# Side-chain changes in an antibody Fv modelled against a GRAM domain-containing protein

The target is a GRAM domain-containing protein from Bacillota, possibly a single domain of it.

Target sequence: MKSFVCSLCHNGILGGGLYLDSQSLTYKANKLTVDKKYRNLVLPMQEIKEISWKWVVFPIATVNMKNGELYKFVIFNKSRFAKWFQEYSR

Starting Fv: VH: DVQLVESGGGLVQPGGSRKLSCAASGFSIGGAIMHWVRQAPEKGLEWVAYIRPYEDSQYYADTVKGRFTISRDNPKNTLFLQMTSLRSEDTAMYYCARDSASPYNLQVGIAVWGAGTTVTVSS VL: DIQLTQSPASLAVSLGQRVTISCRASESLEFDGRSFLQWYQQKPGQPPKLLIYAGSTLHSGVPARFSGSGSGTDFSLNIHPVEEDDIAMYFCQQMNGQGATFGGGTKLEIK

Computed backbone of the complex, before any changes:
Amino acid sequence: MKSFVCSLCHNGILGGGLYLDSQSLTYKANKLTVDKKYRNLVLPMQEIKEISWKWVVFPIATVNMKNGELYKFVIFNKSRFAKWFQEYSR
Amino acid sequence: DVQLVESGGGLVQPGGSRKLSCAASGFSIGGAIMHWVRQAPEKGLEWVAYIRPYEDSQYYADTVKGRFTISRDNPKNTLFLQMTSLRSEDTAMYYCARDSASPYNLQVGIAVWGAGTTVTVSS
Amino acid sequence: DIQLTQSPASLAVSLGQRVTISCRASESLEFDGRSFLQWYQQKPGQPPKLLIYAGSTLHSGVPARFSGSGSGTDFSLNIHPVEEDDIAMYFCQQMNGQGATFGGGTKLEIK
């Protein structure tokens, strides 16, 4: 399992951690005041269609799920994340 | 006290090289988006380059791409701009600057600036 | 890189008047409902100072007589009422895409 500092873009910027393994991409919010759904957001690897990136001063990953849902994360360590995501998604 | 102090400017001949330094204090440079921005005498601001935290991902303005290299030394809390193949058009005040954006706050904008260091390219 | 065009290049107004500075981008500066357009003030001999980010949000410590508006490709900085302390250059800046570019600047003078 690999971990990354990140934020979820959902009605503002929700600071947290992103955890990646062969089974899932999991976001965990830093604060308990975050809505329950987004405190521990589990995205199964097999349900992720693709990830696209917006190249700005700070990298934003858009995780596109097979069901059409979109989740946007600020991930400053883009290269390390992209490497392990590719490794675990094979 | 957040502070940025540039050094390494001076007179250089066309075609020459120069390495600028920016010493940061009051924050960790490794966790910040850092910029170099320049301003030619009596001209506007020109963005030169930035580097993202956590990895050495660098981006350059087209006017300096291939000639300038932005880098940092996180243990020394220092940002660098290596300039090569200098031209008269590179004559400017060079500012080191910190973006306000972080993983937890998308207040994108350059709120912390050094006083600058001048590079003059002249024969 | 995204090009930014500021207008006017210079202007002179009387104290207490309203100033509007325009910034037009070659591409939209919108991402995820957020405008990636900033405004800066630069007084002679000083580094720039951040005034506005995200198109319209005042940076901490900036007087309320400054305001930003616009979206997409068209943005404005408004100063009302103009005070003597506002004599400066003003720059817009974008951070949407690969680079970070500045507009050409607007010089504000008091008549």
């Amino acid at each position: 399992m690999k971990s990354f500092v990140c934020s979820l873009c959902h009605n503002g910027i929700l600071g947290g951690g992103l955890y990646l393994d062969s089974q899932s991409l999991t976001y965990k919010a830093n604060k308990l005041t975050v809505d329950k759904k987004y405190r521990n957001l589990v995205l199964p690897m097999q349900e992720i269609k693709e990830i696209s990136w917006k190249w700005v001063v700070f990298p934003i990953a858009t995780v596109n799920m097979k069901n059409g849902e979109l989740y946007k994360f600020v991930i400053f360590n883009k290269s390390r994340f992209a490497k392990w995501f590719q490794e675990y998604s094979r | 006290d957040v502070q940025l102090v540039e050094s390494g400017g001076g007179l250089v001949q066309p075609g020459g090289s120069r390495k600028l330094s920016c010493a940061a204090s009051g924050f960790s440079i490794g966790g910040a988006i850092m910029h170099w921005v320049r301003q030619a005498p009596e001209k506007g601001l020109e963005w030169v380059a930035y580097i993202r935290p956590y990895e050495d991902s660098q981006y350059y303005a087209d006017t300096v791409k291939g000639r300038f290299t932005i880098s940092r030394d996180n243990p020394k809390n220092t940002l660098f701009l290596q300039m090569t193949s200098l031209r008269s058009e590179d004559t400017a005040m060079y500012y080191c600057a910190r973006d306000s954006a972080s993983p937890y706050n998308l207040q994108v904008g350059i709120a912390v600036w050094g006083a600058g260091t001048t590079v003059t390219v002249s024969s | 890189d995204i090009q930014l065009t500021q207008s006017p290049a210079s202007l002179a107004v009387s104290l207490g008047q309203r100033v509007t500075i325009s910034c037009r981008a070659s591409e939209s500066l919108e991402f995820d409902g957020r405008s990636f357009l900033q405004w800066y003030q630069q007084k002679p001999g000083q580094p720039p100072k951040l005034l506005i980010y995200a198109g319209s949000t005042l940076h901490s410590g900036v007087p309320a007589r400054f305001s930003g508006s616009g979206s997409g490709t068209d943005f404005s900085l408004n100063i009302h009422p103009v005070e003597e302390d506002d004599i400066a250059m003003y720059f817009c800046q974008q951070m949407n895409g690969q680079g970070a570019t500045f507009g050409g600047g607007t010089k504000l003078e008091i008549k």

The site includes a largely hydrophobic stretch from W55 to I60, along with V5, I13, V74 and F76, and is bordered by K54, K72 and K78. Binder residues are labelled HC (heavy chain) or LC (light chain) and numbered sequentially along each chain; unlabelled residues belong to the target. Every structure and outcome here comes from computation, not measurement. Each mutant is built on, and compared with, the best design so far, called the incumbent.

## 1. HC I33D/P53W

The HC I33D/P53W mutant is predicted to impair binding. In the starting design, HC I33 of CDR-H1 touches V57 and F76, and HC P53 of CDR-H2 also meets F76. The mutant cannot be placed reliably, so its contacts are unknown. A charge beside hydrophobic residues and a bulky indole replacing proline are both plausible liabilities.

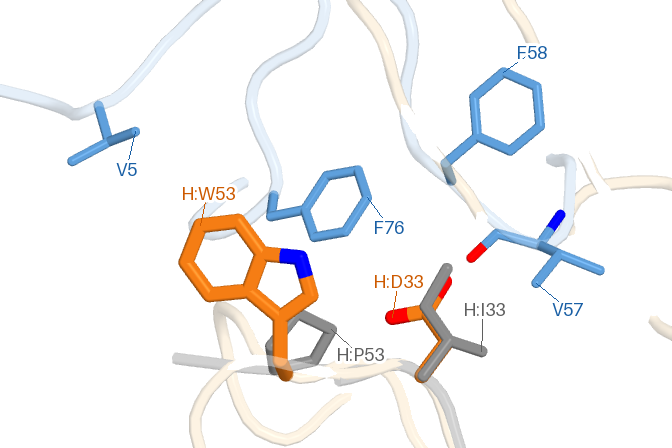
HC I33D/P53W laid onto the earlier pose near V57, F58 and F76, with old side chains gray, new ones orange and target residues blue. Each close-up shows one of several predicted models, with close polar atoms joined by dashes; only those that persist from model to model count as bonds in the text.

## 2. HC S57T with LC D32Y/N96Y

Combining HC S57T with LC D32Y/N96Y is expected to enhance affinity, and this mutant becomes the incumbent. In CDR-L1, LC Y32 gives up the aspartate's salt bridge to K72 but lies against C9, G12, I13 and K72. In CDR-L3, LC Y96 rests against V56, which asparagine only grazed. HC residue 57 has no consistent contact before or after. Broader aromatic packing may explain the gain, though no change is isolated.

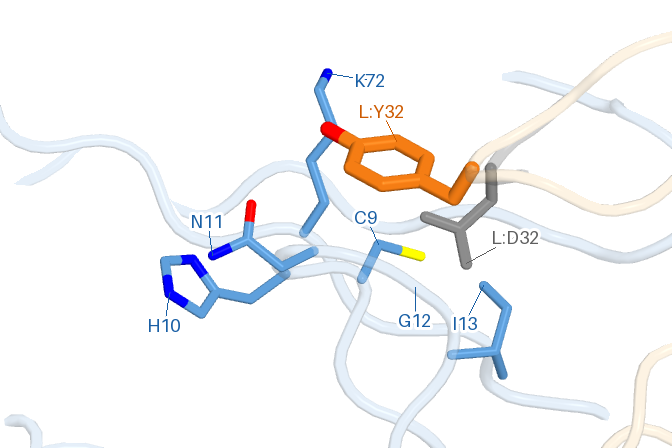
LC D32Y near C9, G12, I13 and K72, with the old binder laid onto the new pose.

## 3. LC Y32E/F36D

Predicted binding is weaker for LC Y32E/F36D. LC E32 restores the K72 salt bridge and still reaches C9, but loses G12 and I13. LC D36 scarcely reaches V57, which the phenylalanine covered. The ion pair apparently cannot repay the combined loss of nonpolar surface.

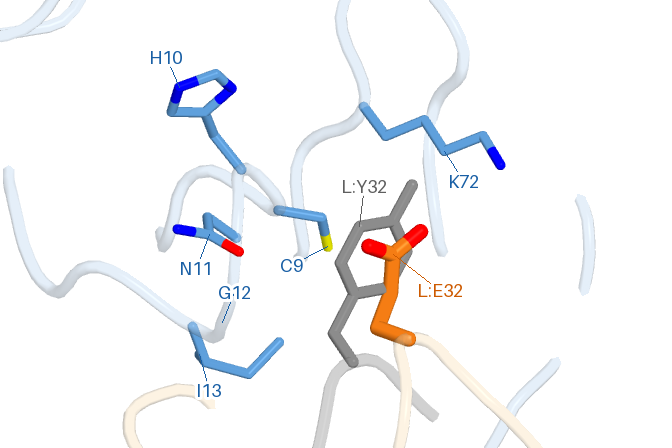
LC Y32E beside C9, G12, I13 and K72.

## 4. HC R52Y/A101Y with LC Y96L

HC R52Y/A101Y with LC Y96L ranks lower than the incumbent. HC Y52 removes a positive charge near K78, keeps W55, and adds F58 and a hydrogen bond to the V57 backbone. HC Y101 in CDR-H3 meets F58 and F76, as alanine did, while LC L96 retains V56 and bonds backbone to backbone with V57. These contacts do not explain the decline, although others lapse, including HC P103 with F58 and HC V108 with V57.

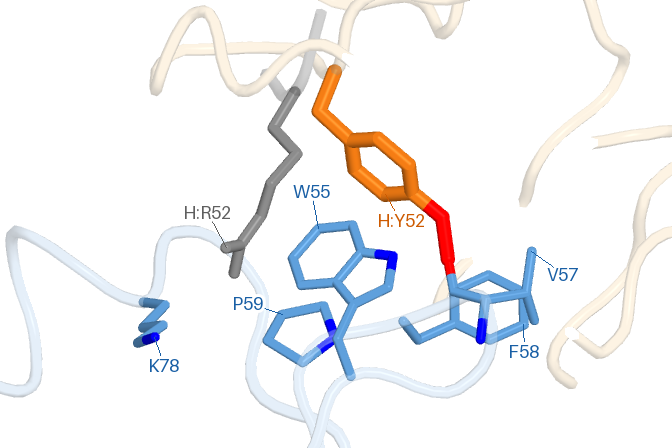
HC R52Y among W55, V57, F58 and K78.

## 5. HC L106F with LC Y32D/Y96S

HC L106F together with LC Y32D/Y96S is predicted to be deleterious. HC F106 in CDR-H3 keeps I13 and F58 but exchanges V74 for I60. LC D32 offers only the K72 salt bridge, and LC S96 merely brushes W55 and V56. Removing both tyrosines is a likely cause, which leaves the effect of the phenylalanine uncertain.

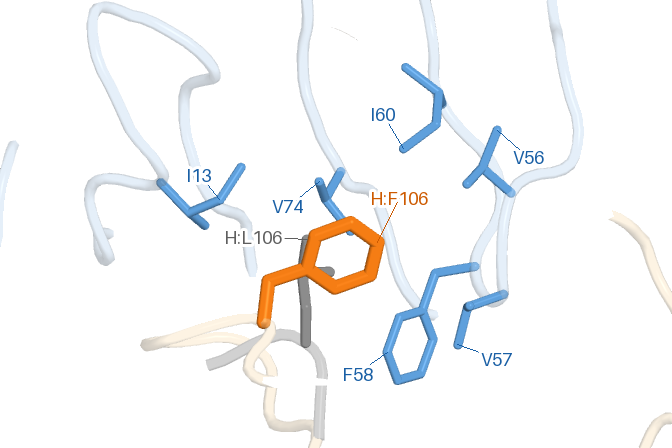
HC L106F among I13, F58, I60 and V74.

## 6. HC D56G/A101Y with LC Y96L

The combination of HC D56G/A101Y and LC Y96L is expected to reduce affinity. HC residue 56 has no lasting contact in either form, HC Y101 again finds no new partner, and LC L96 has only marginal contact with V56 and V57. The HC Y50 hydrogen bond to W55 also disappears. The two changes shared with mutant 4 come under suspicion, but cannot be separated.

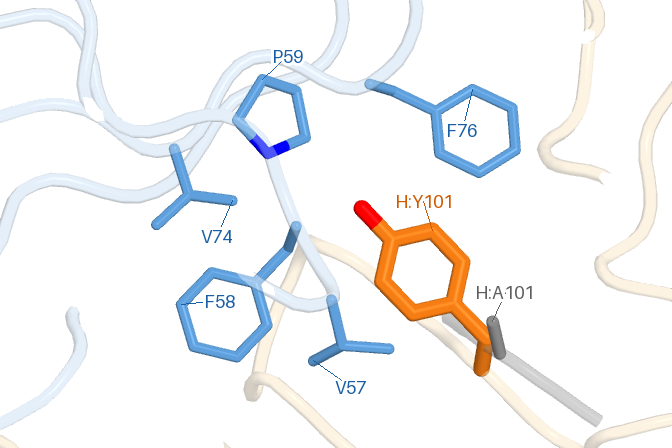
HC A101Y near F58 and F76.

## 7. HC P103G with LC F31Y

HC P103G with LC F31Y is predicted to be neutral, so the incumbent stays. Glycine loses the proline's backbone hydrogen bond to S7 and most of its packing with V5, F58 and F76. LC Y31 holds V56 and I60 but releases C9 and I13. New contacts, including HC I33 with F76 and LC R34 with I13, may compensate.

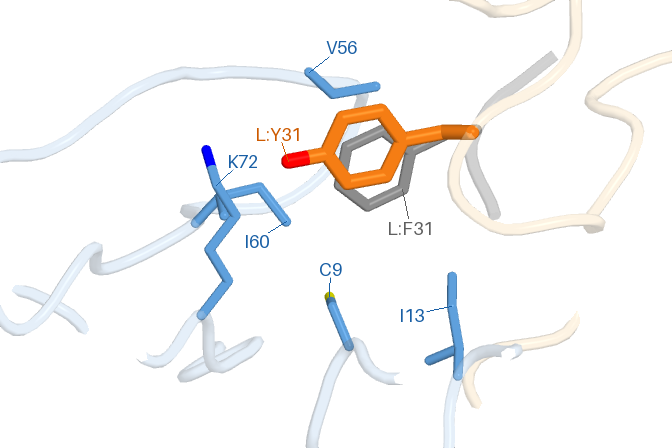
LC F31Y near C9, I13, V56 and I60.

## 8. HC Y50L/A101V with LC Y32E

Predicted binding is about unchanged for HC Y50L/A101V with LC Y32E, and the mutant is not carried forward. HC L50 loses the hydrogen bond to W55, HC V101 keeps F58 but not F76, and LC E32 again trades packing for the salt bridge. New hydrogen bonds from HC R52 and HC E55 to the target backbone may offset this. Glutamate at LC 32 thus appears tolerable in some combinations.

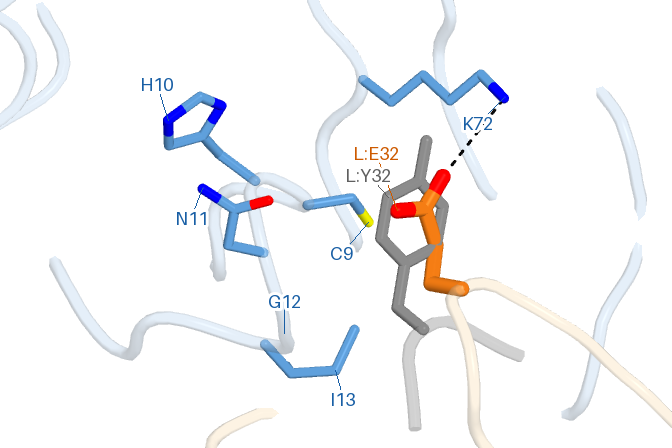
LC Y32E alongside C9, G12, I13 and K72.

## 9. HC R52Y/S102N

HC R52Y/S102N is predicted to improve binding and replaces the incumbent. Arginine touched W55 while holding its charge near K78; the neutral ring of HC Y52 contacts W55, F58, P59 and F76 and hydrogen-bonds to the F76 backbone. HC N102, like serine, only skims F58. The tyrosine is the likelier contributor, and its different companions and contacts in mutant 4 may account for the opposite outcome there.

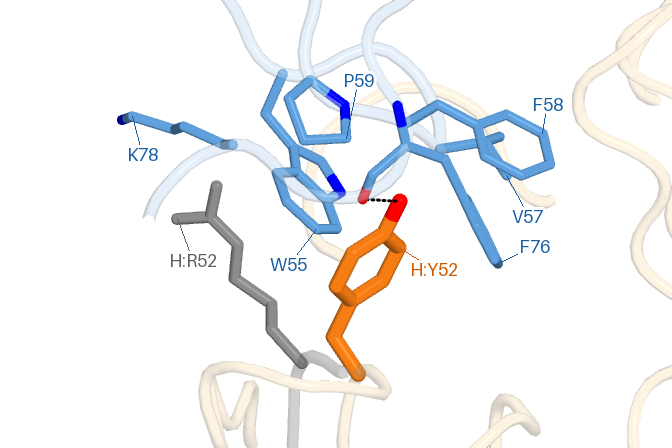
HC R52Y among W55, F58, P59, F76 and K78.

## 10. LC Y32W

On its own, LC Y32W ranks lower. The indole keeps C9, H10 and K72 but loses G12 and I13, both of which tyrosine reaches. Fit to this loop seems to matter more than ring size.

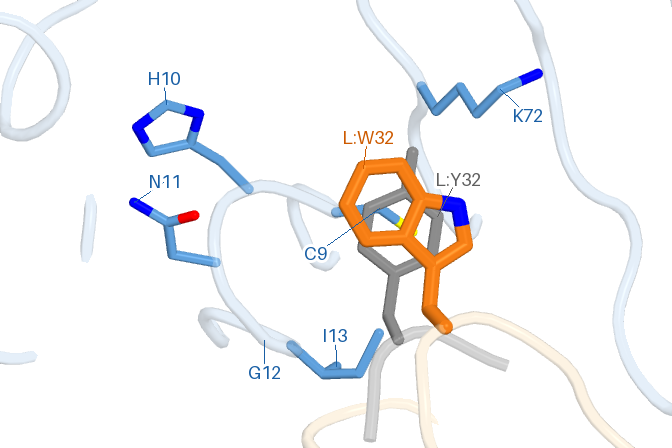
LC Y32W beside C9, H10, G12, I13 and K72.

## 11. HC Y52L

The single change HC Y52L is predicted to impair binding. Leucine retains only W55, giving up F58, P59, F76 and the backbone hydrogen bond. Hydrophobicity alone appears insufficient here: tyrosine's reach, flat ring and hydroxyl probably suit the position better.

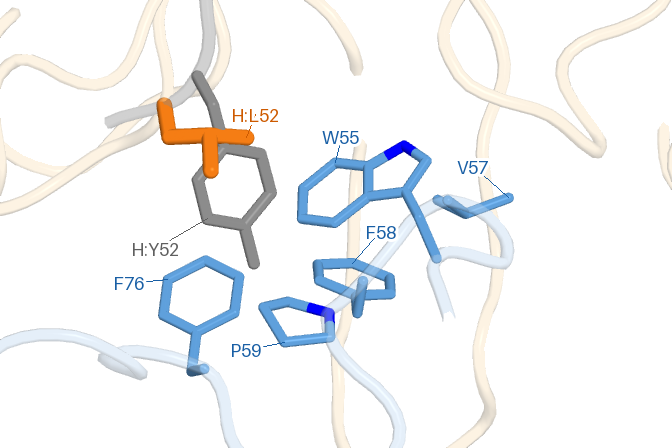
HC Y52L near W55, F58, P59 and F76.

## 12. HC Y54F

HC Y54F is predicted to be beneficial and becomes the incumbent. Both rings lie against F76 and N77, and the neighbouring HC E55 loses a hydrogen bond to S79, so the contacts do not explain the gain. Possibly the hydroxyl pays a desolvation cost without finding a partner.

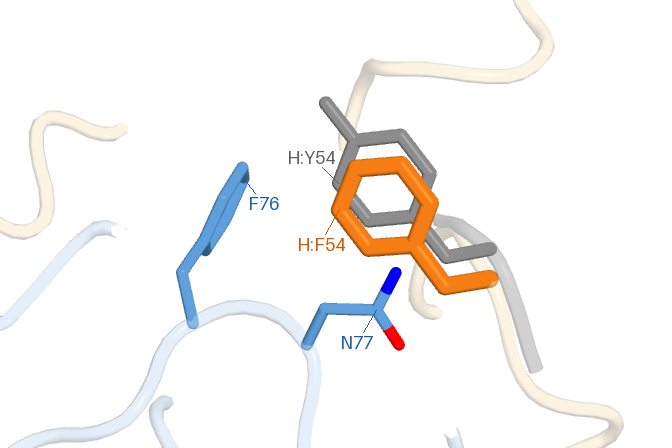
HC Y54F beside F76 and N77.

## 13. LC Q98D

LC Q98D ranks level with the incumbent and is not kept. In the incumbent this CDR-L3 glutamine has no persistent contact, and aspartate only grazes W55. The position seems too peripheral for the added charge to matter.

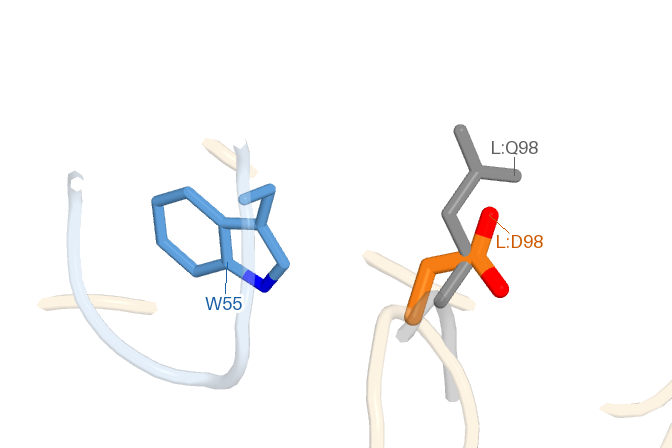
LC Q98D near W55.

## 14. LC F31Q

With LC F31Q, predicted binding is weaker. Phenylalanine spans C9, I13, V56 and I60, whereas glutamine makes only glancing contact with K54. The adjacent LC Y32 gains I60 but loses H10 and G12. A flexible polar side chain seems a poor substitute for a ring on this nonpolar patch.

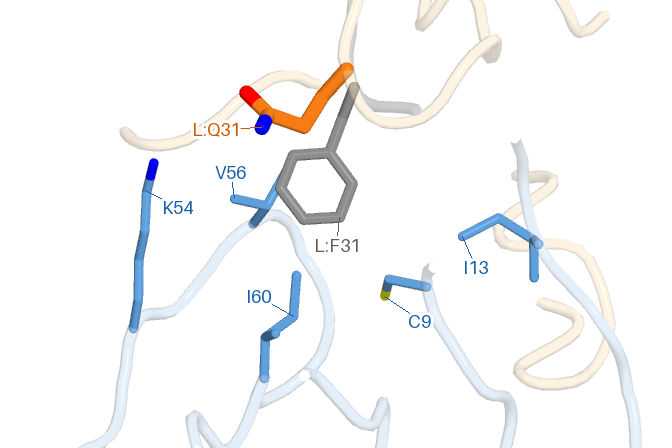
LC F31Q near C9, I13, K54, V56 and I60.

## 15. HC E55D/A101Y

HC E55D/A101Y is expected to reduce affinity sharply. The shorter aspartate hardly reaches K78 and S79, against which glutamate rested. HC Y101 adds F76 to its F58 contact, but HC V108 and LC M95 lose V57, and LC F36 loses V56. The bulky ring may displace the Fv from the hydrophobic stretch, though either change could be responsible.

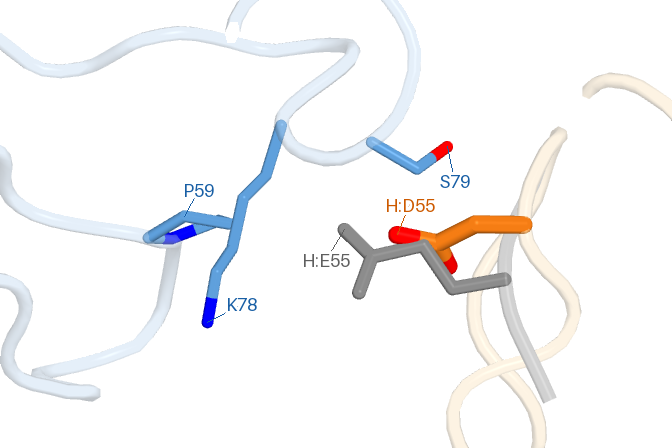
HC E55D near K78 and S79.

## What the predictions favor at this site

The best design overall is mutant 12, which carries HC R52Y/Y54F/S57T/S102N and LC D32Y/N96Y. It ranks far higher than the starting Fv, and its interface is modelled with moderate confidence.

Final Fv: VH: DVQLVESGGGLVQPGGSRKLSCAASGFSIGGAIMHWVRQAPEKGLEWVAYIYPFEDTQYYADTVKGRFTISRDNPKNTLFLQMTSLRSEDTAMYYCARDSANPYNLQVGIAVWGAGTTVTVSS VL: DIQLTQSPASLAVSLGQRVTISCRASESLEFYGRSFLQWYQQKPGQPPKLLIYAGSTLHSGVPARFSGSGSGTDFSLNIHPVEEDDIAMYFCQQMYGQGATFGGGTKLEIK

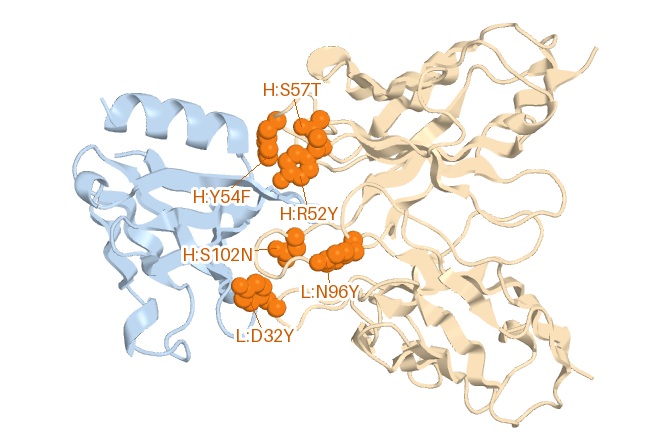
The final complex, with the target pale blue, the binder pale orange and side chains that differ from the start as orange spheres.

The predictions favor aromatic side chains of the right shape. Single changes support tyrosine over leucine at HC 52, spanning W55, F58, P59 and F76; phenylalanine over tyrosine at HC 54, beside F76; phenylalanine over glutamine at LC 31, covering I13, V56 and I60; and tyrosine over tryptophan at LC 32, along C9 to I13.

On less direct evidence, they favor aromatic or nonpolar cover for V56 and V57 from LC Y96, LC F36 and LC M95, and the reach of HC E55 toward K78. HC P103, Y104, L106 and V108 complete the modelled interface around V5, S7 and F58, although the proline can be replaced in one combination.

The predictions argue against trading ring packing for a salt bridge to K72, which never improves a mutant's rank, and against acidic residues facing V57. Tyrosine at HC 101 is also best avoided: although never tested alone, it appears only in lower-ranked mutants, so a small side chain is the safer choice beside F58.